# Side-chain changes in a nanobody against a uracil-DNA glycosylase-like protein

The target is a uracil-DNA glycosylase-like domain-containing protein.

Target sequence: MSIQYIINKIKQDERNIEYKKRNIPPILQVSKSAKILIIGQAPGKKVEETLIPFNDKSGETLISWMGIDKDIFYSNKIAILPMDFYYPGKAKTGDLPPRKFIAEEYHRPILDELDNIELTILVGKYSTDYYLKGRKKKNLTETVRCFDEYLPEYFPIVHPSPLNFRWQAKNPWFLKEVVPVLKKNVCEILEN

Starting nanobody (VHH), numbered sequentially along the chain: QVQLVESGGGLVQPGGSLRLSCAASGFISNIGTMNWVRQPPGKGLEWVSGIILNLFNDVYADSVEGRFTIIRDNDKKMVYLQMTSLKTEDTAVYYCAKDSNNRVGPKKLDFDHEGQGTQVTVSS

This is the structural model for those sequences.
């Protein structure tokens, strides 16, 4: 089953009809040769407007945390598979949560086509809750603090949103201790 | 230094099928669109179909929707246009063209890179 066929099934899903009417395609990035998979939360408004995954401030921060440049981030070496492929809209603070059916029905068929993944980066609470079900700690902060327990398969991180500035101020160990290990793992995988 | 080379054109009867190929060389970007545009005899350029490369999102002009399929081979630098149920109105020189943003549609006819074209003639 081709990746393009699966993506076309997502486009035709009636639960996405309002996006189809607006000519908004599912927003992801996949290649069979990808070595690193990023499970994001959902496209933001700017990403919906440009149709380029992580084309916003959060994406700039994530690229920096991974220790790579944009050319590598958007290469066939990196896959990006959000918990929702569509911008869910605005909540009172931030964006609405990803819709559950997207990951439940569409992640596995796509993942079955990605045979070369060596590391899956889990960005934020929704991806972590889904992929580390039964293995996560009491909250996202503790799960991220214990990131090494999930290697080599998974690397949980907090969402790189600018709205997380208070969390980062309270948790300086993240940038000092977690991000350097993320950079090292990403570098080693992409250099091989 | 991007070079785009089309192939697969030819003479076909109405109702027939052809597959056009576009091979890219000197090219490594996965961001942007690959497009098919055509120039019918004595007419201007007409956008036919496009695909947003990293999203595999295919879009079609109304006149070809349901008859033409644009396909990306992710492991090769290839894009195809599968044409079926061909009509005499489909007679044109077909060009593949690349742009660096993710916009597709009939209003965008100015591209960063274009091939030299392949002739498709649909005639009895």
């Amino acid at each position: 089953m081709s990746i393009q066929y699966i993506i076309n099934k997502i486009k035709q899903d009636e639960r996405n009809i309002e996006y189809k009417k607006r000519n908004i395609p599912p927003i992801l990035q996949v290649s069979k040769s990808a070595k690193i998979l990023i499970i994001g939360q959902a496209p933001g408004k700017k990403v919906e407007e440009t149709l380029i995954p992580f084309n916003d401030k959060s994406g700039e921060t994530l690229i920096s945390w991974m220790g790579i440049d944009k050319d590598i981030f958007y290469s066939n070496k990196i896959a990006i598979l959000p918990m929702d492929f569509y911008y869910p809209g605005k909540a009172k603070t931030g964006d609405l949560p990803p819709r559950k059916f997207i990951a439940e029905e569409y992640h596995r068929p796509i993942l079955d086509e990605l045979d070369n993944i060596e590391l899956t980066i889990l960005v934020g609470k929704y991806s972590t809750d889904y992929y580390l079900k039964g293995r996560k700690k009491k909250n996202l902060t503790e799960t991220v603090r214990c990131f090494d327990e999930y290697l080599p398969e998974y690397f949980p991180i907090v969402h790189p949103s600018p709205l997380n500035f208070r969390w980062q101020a309270k948790n300086p160990w993240f940038l000092k201790e977690v991000v350097p290990v993320l950079k090292k793992n990403v570098c080693e995988i992409l250099e091989n | 230094q991007v070079q785009l080379v089309e192939s697969g054109g030819g003479l076909v009867q109405p109702g027939g099928s052809l597959r056009l190929s576009c091979a890219a060389s000197g090219f490594i970007s996965n961001i942007g669109t690959m497009n098919w545009v055509r120039q019918p005899p004595g007419k201007g350029l007409e956008w036919v179909s496009g695909i947003i490369l990293n999203l595999f999102n295919d879009v079609y002009a109304d006149s070809v929707e349901g008859r033409f399929t644009i396909i990306r081979d992710n492991d090769k630098k290839m894009v195809y246009l599968q044409m079926t149920s061909l009509k005499t109105e489909d007679t044109a020189v077909y060009y593949c063209a690349k742009d660096s943003n993710n916009r597709v549609g009939p209003k965008k006819l100015d591209f960063d890179h274009e091939g030299q074209g392949t002739q498709v003639t649909v005639s009895s």

All structures and binding outcomes are computed predictions, not measurements.

## Round 1: N54W

Binder Asn54 only grazes target Leu28, Gln29, Val30 and Pro53. In complex with the target, N54W is predicted to be affinity-neutral, and the starting sequence remains the working design. The indole lies against target Gln29, Ile52, Pro53 and Tyr74, while binder Asn74 trades a hydrogen bond with target Ser31 for one with the Val30 backbone. The extra packing brings no evident benefit.

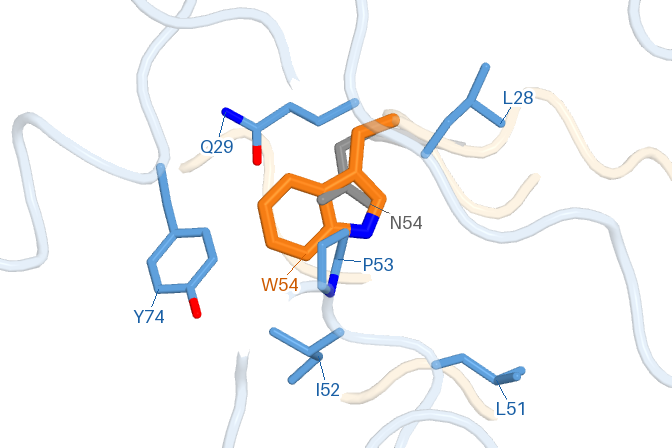
N54W, with the old side chain in gray, the new one in orange, and target Gln29, Ile52, Pro53 and Tyr74 in blue. The close-ups each come from a single predicted structure, whose polar contacts are dashed; the text follows the consensus of the predictions, so the two can differ.

## Round 2: N57I

Binder Asn57 hydrogen-bonds to target Lys11 and rests against Pro25. After N57I, the modelled interface is plausibly far less stable, and the change is dropped. The variant cannot be placed reliably, but a likely cause is that isoleucine offers the charged lysine no polar partner.

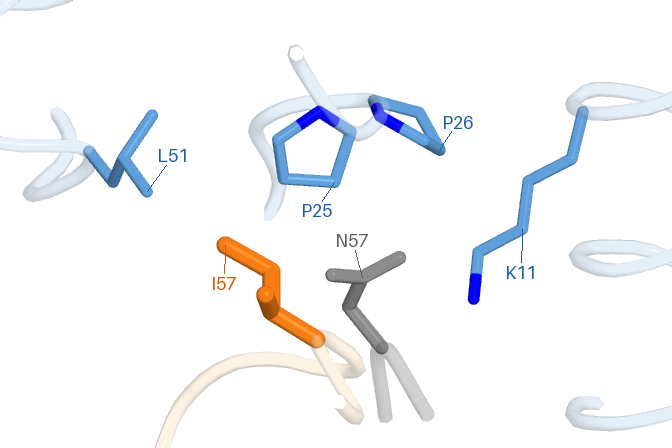
N57I beside target Lys11 and Pro25.

## Round 3: N30D

Binder Asn30 forms a hydrogen bond with target Asn76. The sequence containing N30D is predicted to bind more loosely and is set aside. Its contacts are uncertain. Because aspartate is close to asparagine in shape, the added negative charge is the likelier problem.

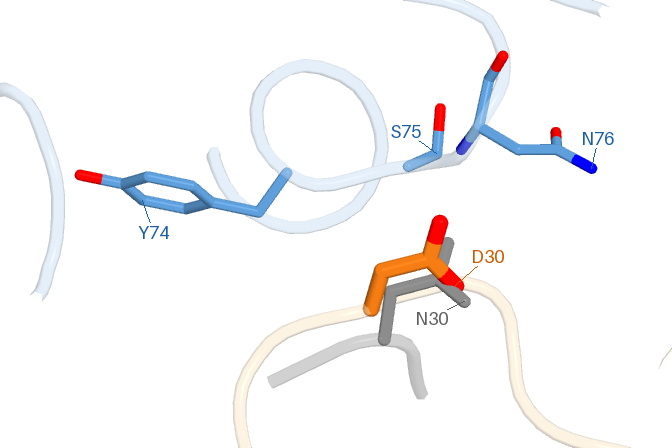
N30D near target Tyr74, Ser75 and Asn76.

## Round 4: N102L

Binder Asn102 hydrogen-bonds to the backbone of target Leu51. N102L seems to diminish predicted affinity sharply, so asparagine stays. No dependable binding geometry emerges, although leucine's side chain cannot make that bond, which may account for the loss.

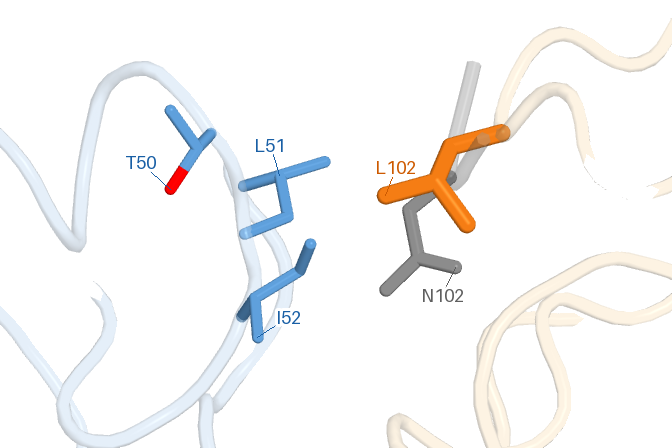
N102L beside target Thr50, Leu51 and Ile52.

## Round 5: F56Y

Binder Phe56 sits against target Ile3, Gln4, Ile7 and Val30. F56Y, when placed in the working design, shifts predicted binding favorably and is carried forward. Tyrosine keeps these contacts and adds a hydrogen bond to the target Val30 backbone. Its hydroxyl plausibly satisfies a polar group within a largely hydrophobic patch.

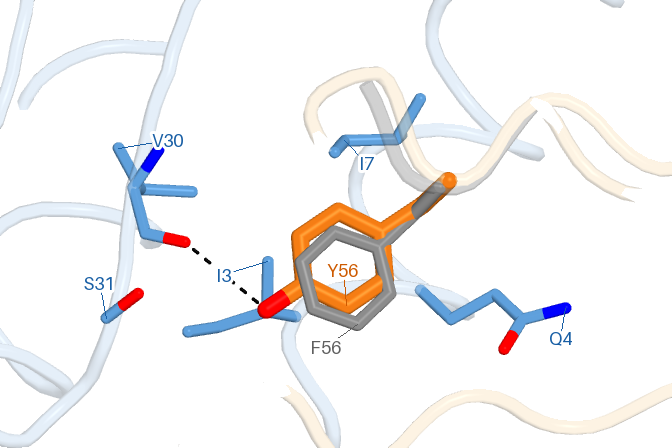
F56Y among target Ile3, Gln4, Ile7 and Val30.

## Round 6: Y56D

Binder Tyr56 now both covers that patch and bonds to target Val30. When Y56D is introduced, the modelled complex is about as tight as before, and tyrosine is retained. Aspartate hardly reaches the patch. Elsewhere, binder Leu55 and Asn57 gain packing against target Pro53 and Lys11, respectively, while contacts with target Lys32, Asp71 and Asn76 are lost. These shifts do not readily explain the tolerance, but the ring appears dispensable.

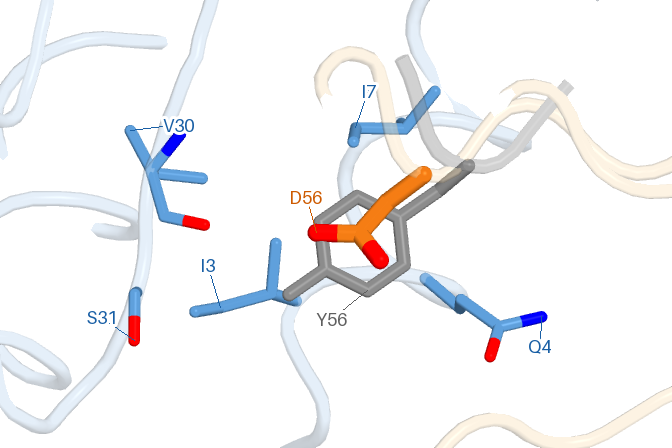
Y56D with target Ile3, Gln4, Ile7 and Val30.

## Round 7: N102L

Binder Asn102, the partner of the target Leu51 backbone, is replaced again, now alongside Tyr56. N102L is predicted to be a strongly affinity-reducing change and is discarded. Its placement is again unresolved, and Tyr56 apparently cannot compensate for the missing amide.

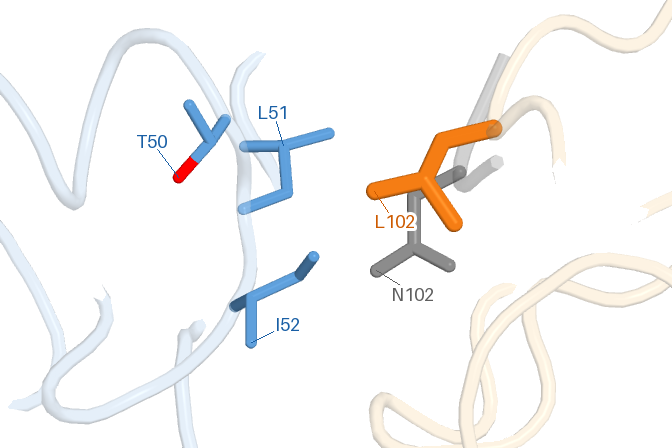
N102L with target Thr50, Leu51 and Ile52.

## Round 8: N102D

This change puts a carboxylate in place of the binder amide that bonds to target Leu51. The computed interface after N102D is plausibly much less stable, and the working design stands. No trustworthy contacts are available. If asparagine donates its hydrogen bond to a backbone carbonyl, aspartate would fail to substitute despite its similar size.

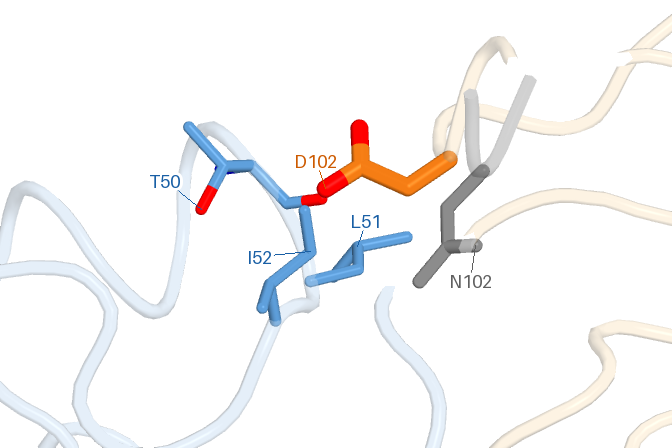
N102D, laid onto the earlier design's pose, near target Thr50, Leu51 and Ile52.

## Round 9: I31Y

Binder Ile31 nestles against target Ile52 and Tyr74. The sequence containing I31Y is expected to bind far more loosely and is not kept. Tyrosine retains only the Tyr74 contact, and hydrogen bonds from binder Asn30 to target Asn76 and from the binder Arg72 backbone to target Gln4 disappear. The larger ring probably disturbs how the nanobody sits.

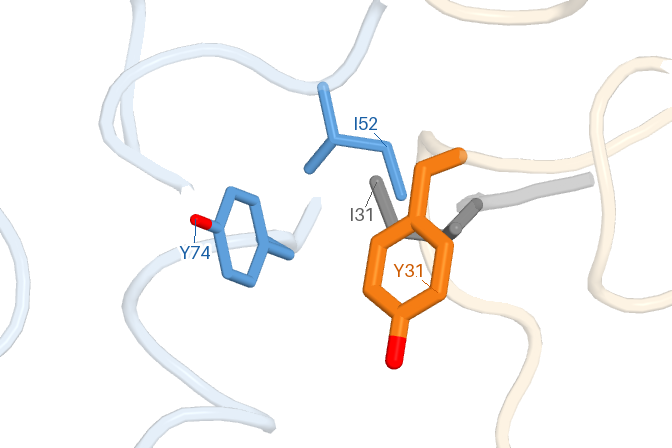
I31Y beside target Ile52 and Tyr74.

## Round 10: N57D

Binder Asn57 offers a neutral hydrogen bond to target Lys11 and touches Pro25. N57D seems to enhance predicted affinity greatly and joins F56Y in the working design. Aspartate forms a salt bridge with Lys11 while preserving the Pro25 contact. Binder Asn102 also gains packing against target Ile52, and binder Ile28 replaces Phe27 against target Asp71. Charge pairing with almost no change in shape is the likely source of the gain.

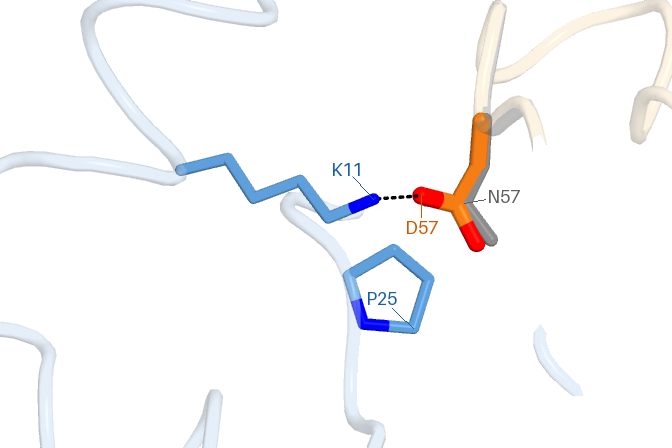
N57D beside target Lys11 and Pro25.

## Round 11: N102Y

Binder Asn102 now lies against target Leu51 and Ile52 while bonding to the Leu51 backbone. Placed in the working design, N102Y shifts computed binding very unfavorably and is rejected. Tyrosine touches both residues but lacks the hydrogen bond, and binder Ile28 leaves target Asp71. Together with the leucine and aspartate results, this suggests a need for a compact, neutral hydrogen-bonding group.

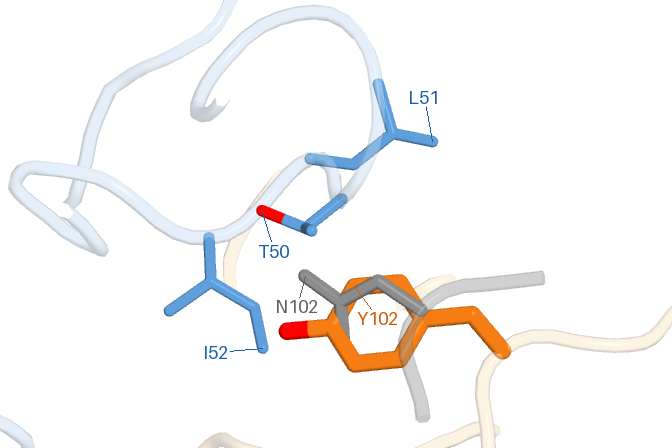
N102Y near target Thr50, Leu51 and Ile52.

## Round 12: D57P

Binder Asp57 pairs with target Lys11 and contacts Pro25. When D57P is introduced, the predicted complex is much weaker, so aspartate remains. The binding geometry is uncertain, but proline removes the charge and may also distort the local backbone.

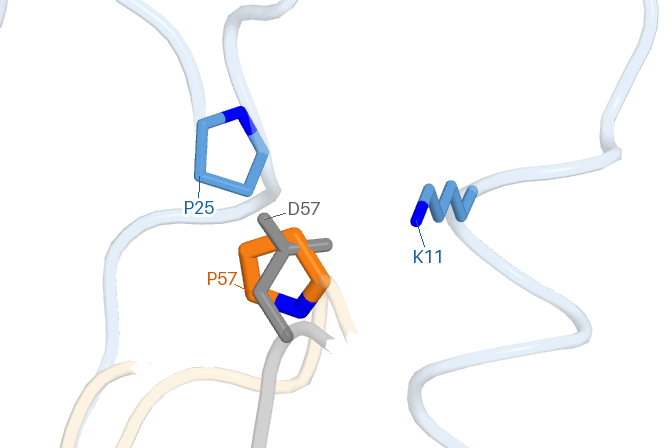
D57P, laid onto the earlier design's pose, near target Lys11 and Pro25.

## Round 13: I31M

Binder Ile31 presents a branched hydrocarbon to target Ile52 and Tyr74. I31M is computed to be an affinity-reducing change and is not adopted. Methionine reaches both residues, although binder Asn102 loses its packing against target Leu51. The longer, more flexible chain may fit less snugly and cost more to immobilize.

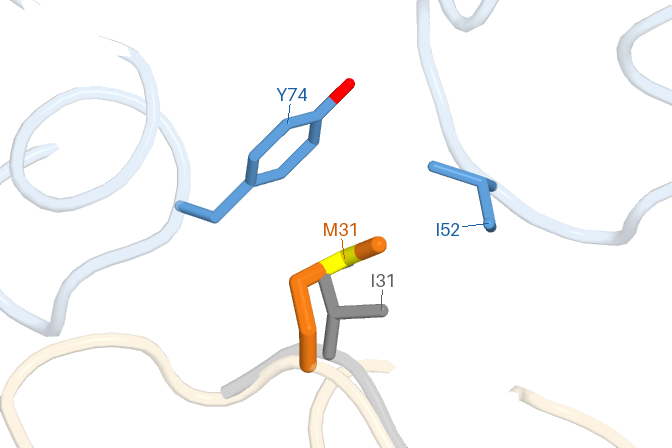
I31M beside target Ile52 and Tyr74.

## Round 14: S29W

Binder Ser29 rests against target Asp71. After S29W, the modelled interface is plausibly far less stable, and serine is kept. Tryptophan finds no consistent target partner. Binder Asn30 rearranges its bonding to target Tyr74 and releases Asn76, while binder Ile31 loses target Ile52. Despite new contacts with target Leu28 and Gln29, the bulk appears to unsettle this binder loop.

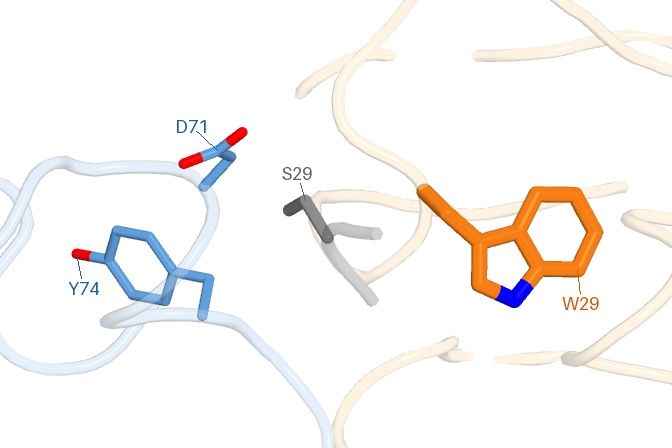
S29W near target Asp71 and Tyr74.

## Round 15: I31W

An indole replaces binder Ile31, the neighbor of target Ile52 and Tyr74. The sequence containing I31W is predicted to bind much more loosely and is dropped. Tryptophan keeps both contacts and adds target Pro53. However, binder Asn30 loses its backbone bond to target Tyr74, and binder Ile28 and Asn102 lose packing against target Asp71 and Leu51, respectively. As with tyrosine, a large ring probably displaces neighboring interactions.

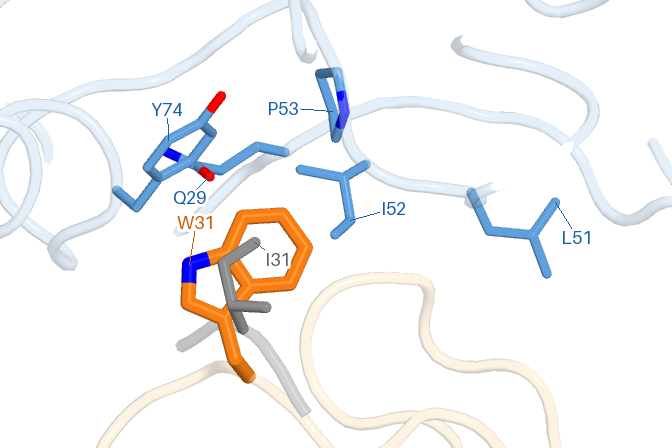
I31W among target Ile52, Pro53 and Tyr74.

## Round 16: N30L

Binder Asn30 bonds to target Asn76 through its side chain and to target Tyr74 backbone to backbone. N30L seems to leave predicted affinity essentially intact, and the working design is unchanged. Leucine preserves the backbone bond and lies against target Gln29, Tyr74, Ser75 and Asn76. This packing, with added contacts from binder Asn54, Leu55 and Asp75, may offset the lost side-chain bond.

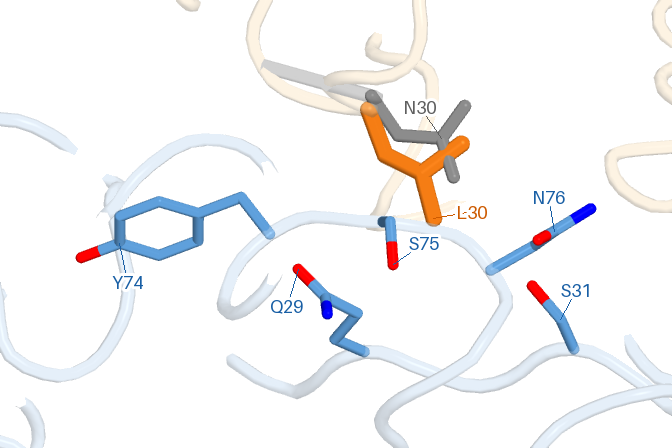
N30L among target Gln29, Tyr74, Ser75 and Asn76.

## Round 17: L55W

Binder Leu55 contacts target Ile27 and Leu51. In the working design, L55W causes a large unfavorable shift in predicted binding and is not retained. The variant has no well-defined placement, so crowding of this hydrophobic site by the indole is only a possible explanation.

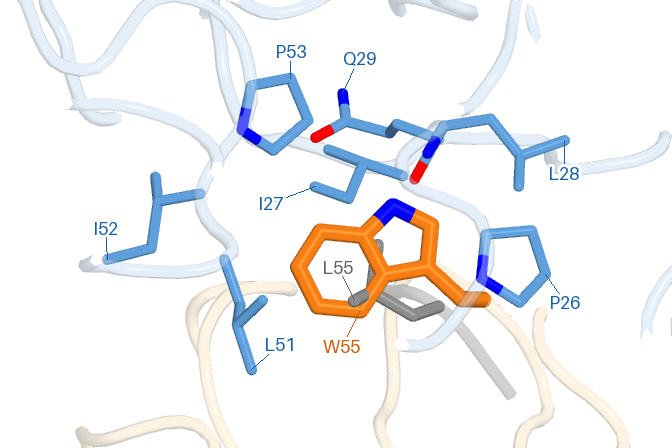
L55W near target Ile27, Leu28, Leu51 and Pro53.

## Final design and target preferences

The best design carries F56Y and N57D. It is predicted to bind far better than the start, and its interface is modelled with confidence.

Final sequence: QVQLVESGGGLVQPGGSLRLSCAASGFISNIGTMNWVRQPPGKGLEWVSGIILNLYDDVYADSVEGRFTIIRDNDKKMVYLQMTSLKTEDTAVYYCAKDSNNRVGPKKLDFDHEGQGTQVTVSS

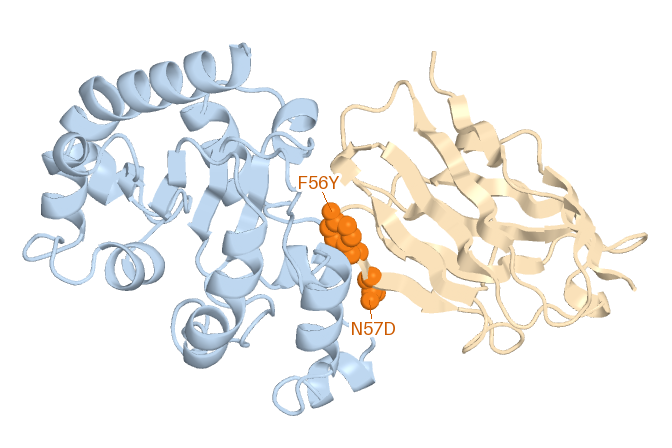
The final complex, with the target in pale blue, the binder in pale orange, and the F56Y and N57D side chains as orange spheres.

The predictions favor aspartate at binder position 57, opposite target Lys11, and asparagine at binder position 102, bonded to the target Leu51 backbone. They also favor moderately sized aliphatic side chains, with binder Ile31 against target Ile52 and Tyr74, and binder Leu55 against target Ile27 and Leu51. At binder position 56, tyrosine is preferred to phenylalanine, although aspartate does about as well as tyrosine.

The binder tolerates leucine at position 30 and tryptophan at 54 without predicted gain. The models argue against large aromatic rings at binder positions 29, 31 and 55, methionine at 31, aspartate at 30, isoleucine or proline at 57, and leucine, aspartate or tyrosine at 102. Overall, they favor matched charge and well-placed hydrogen bonds over added bulk.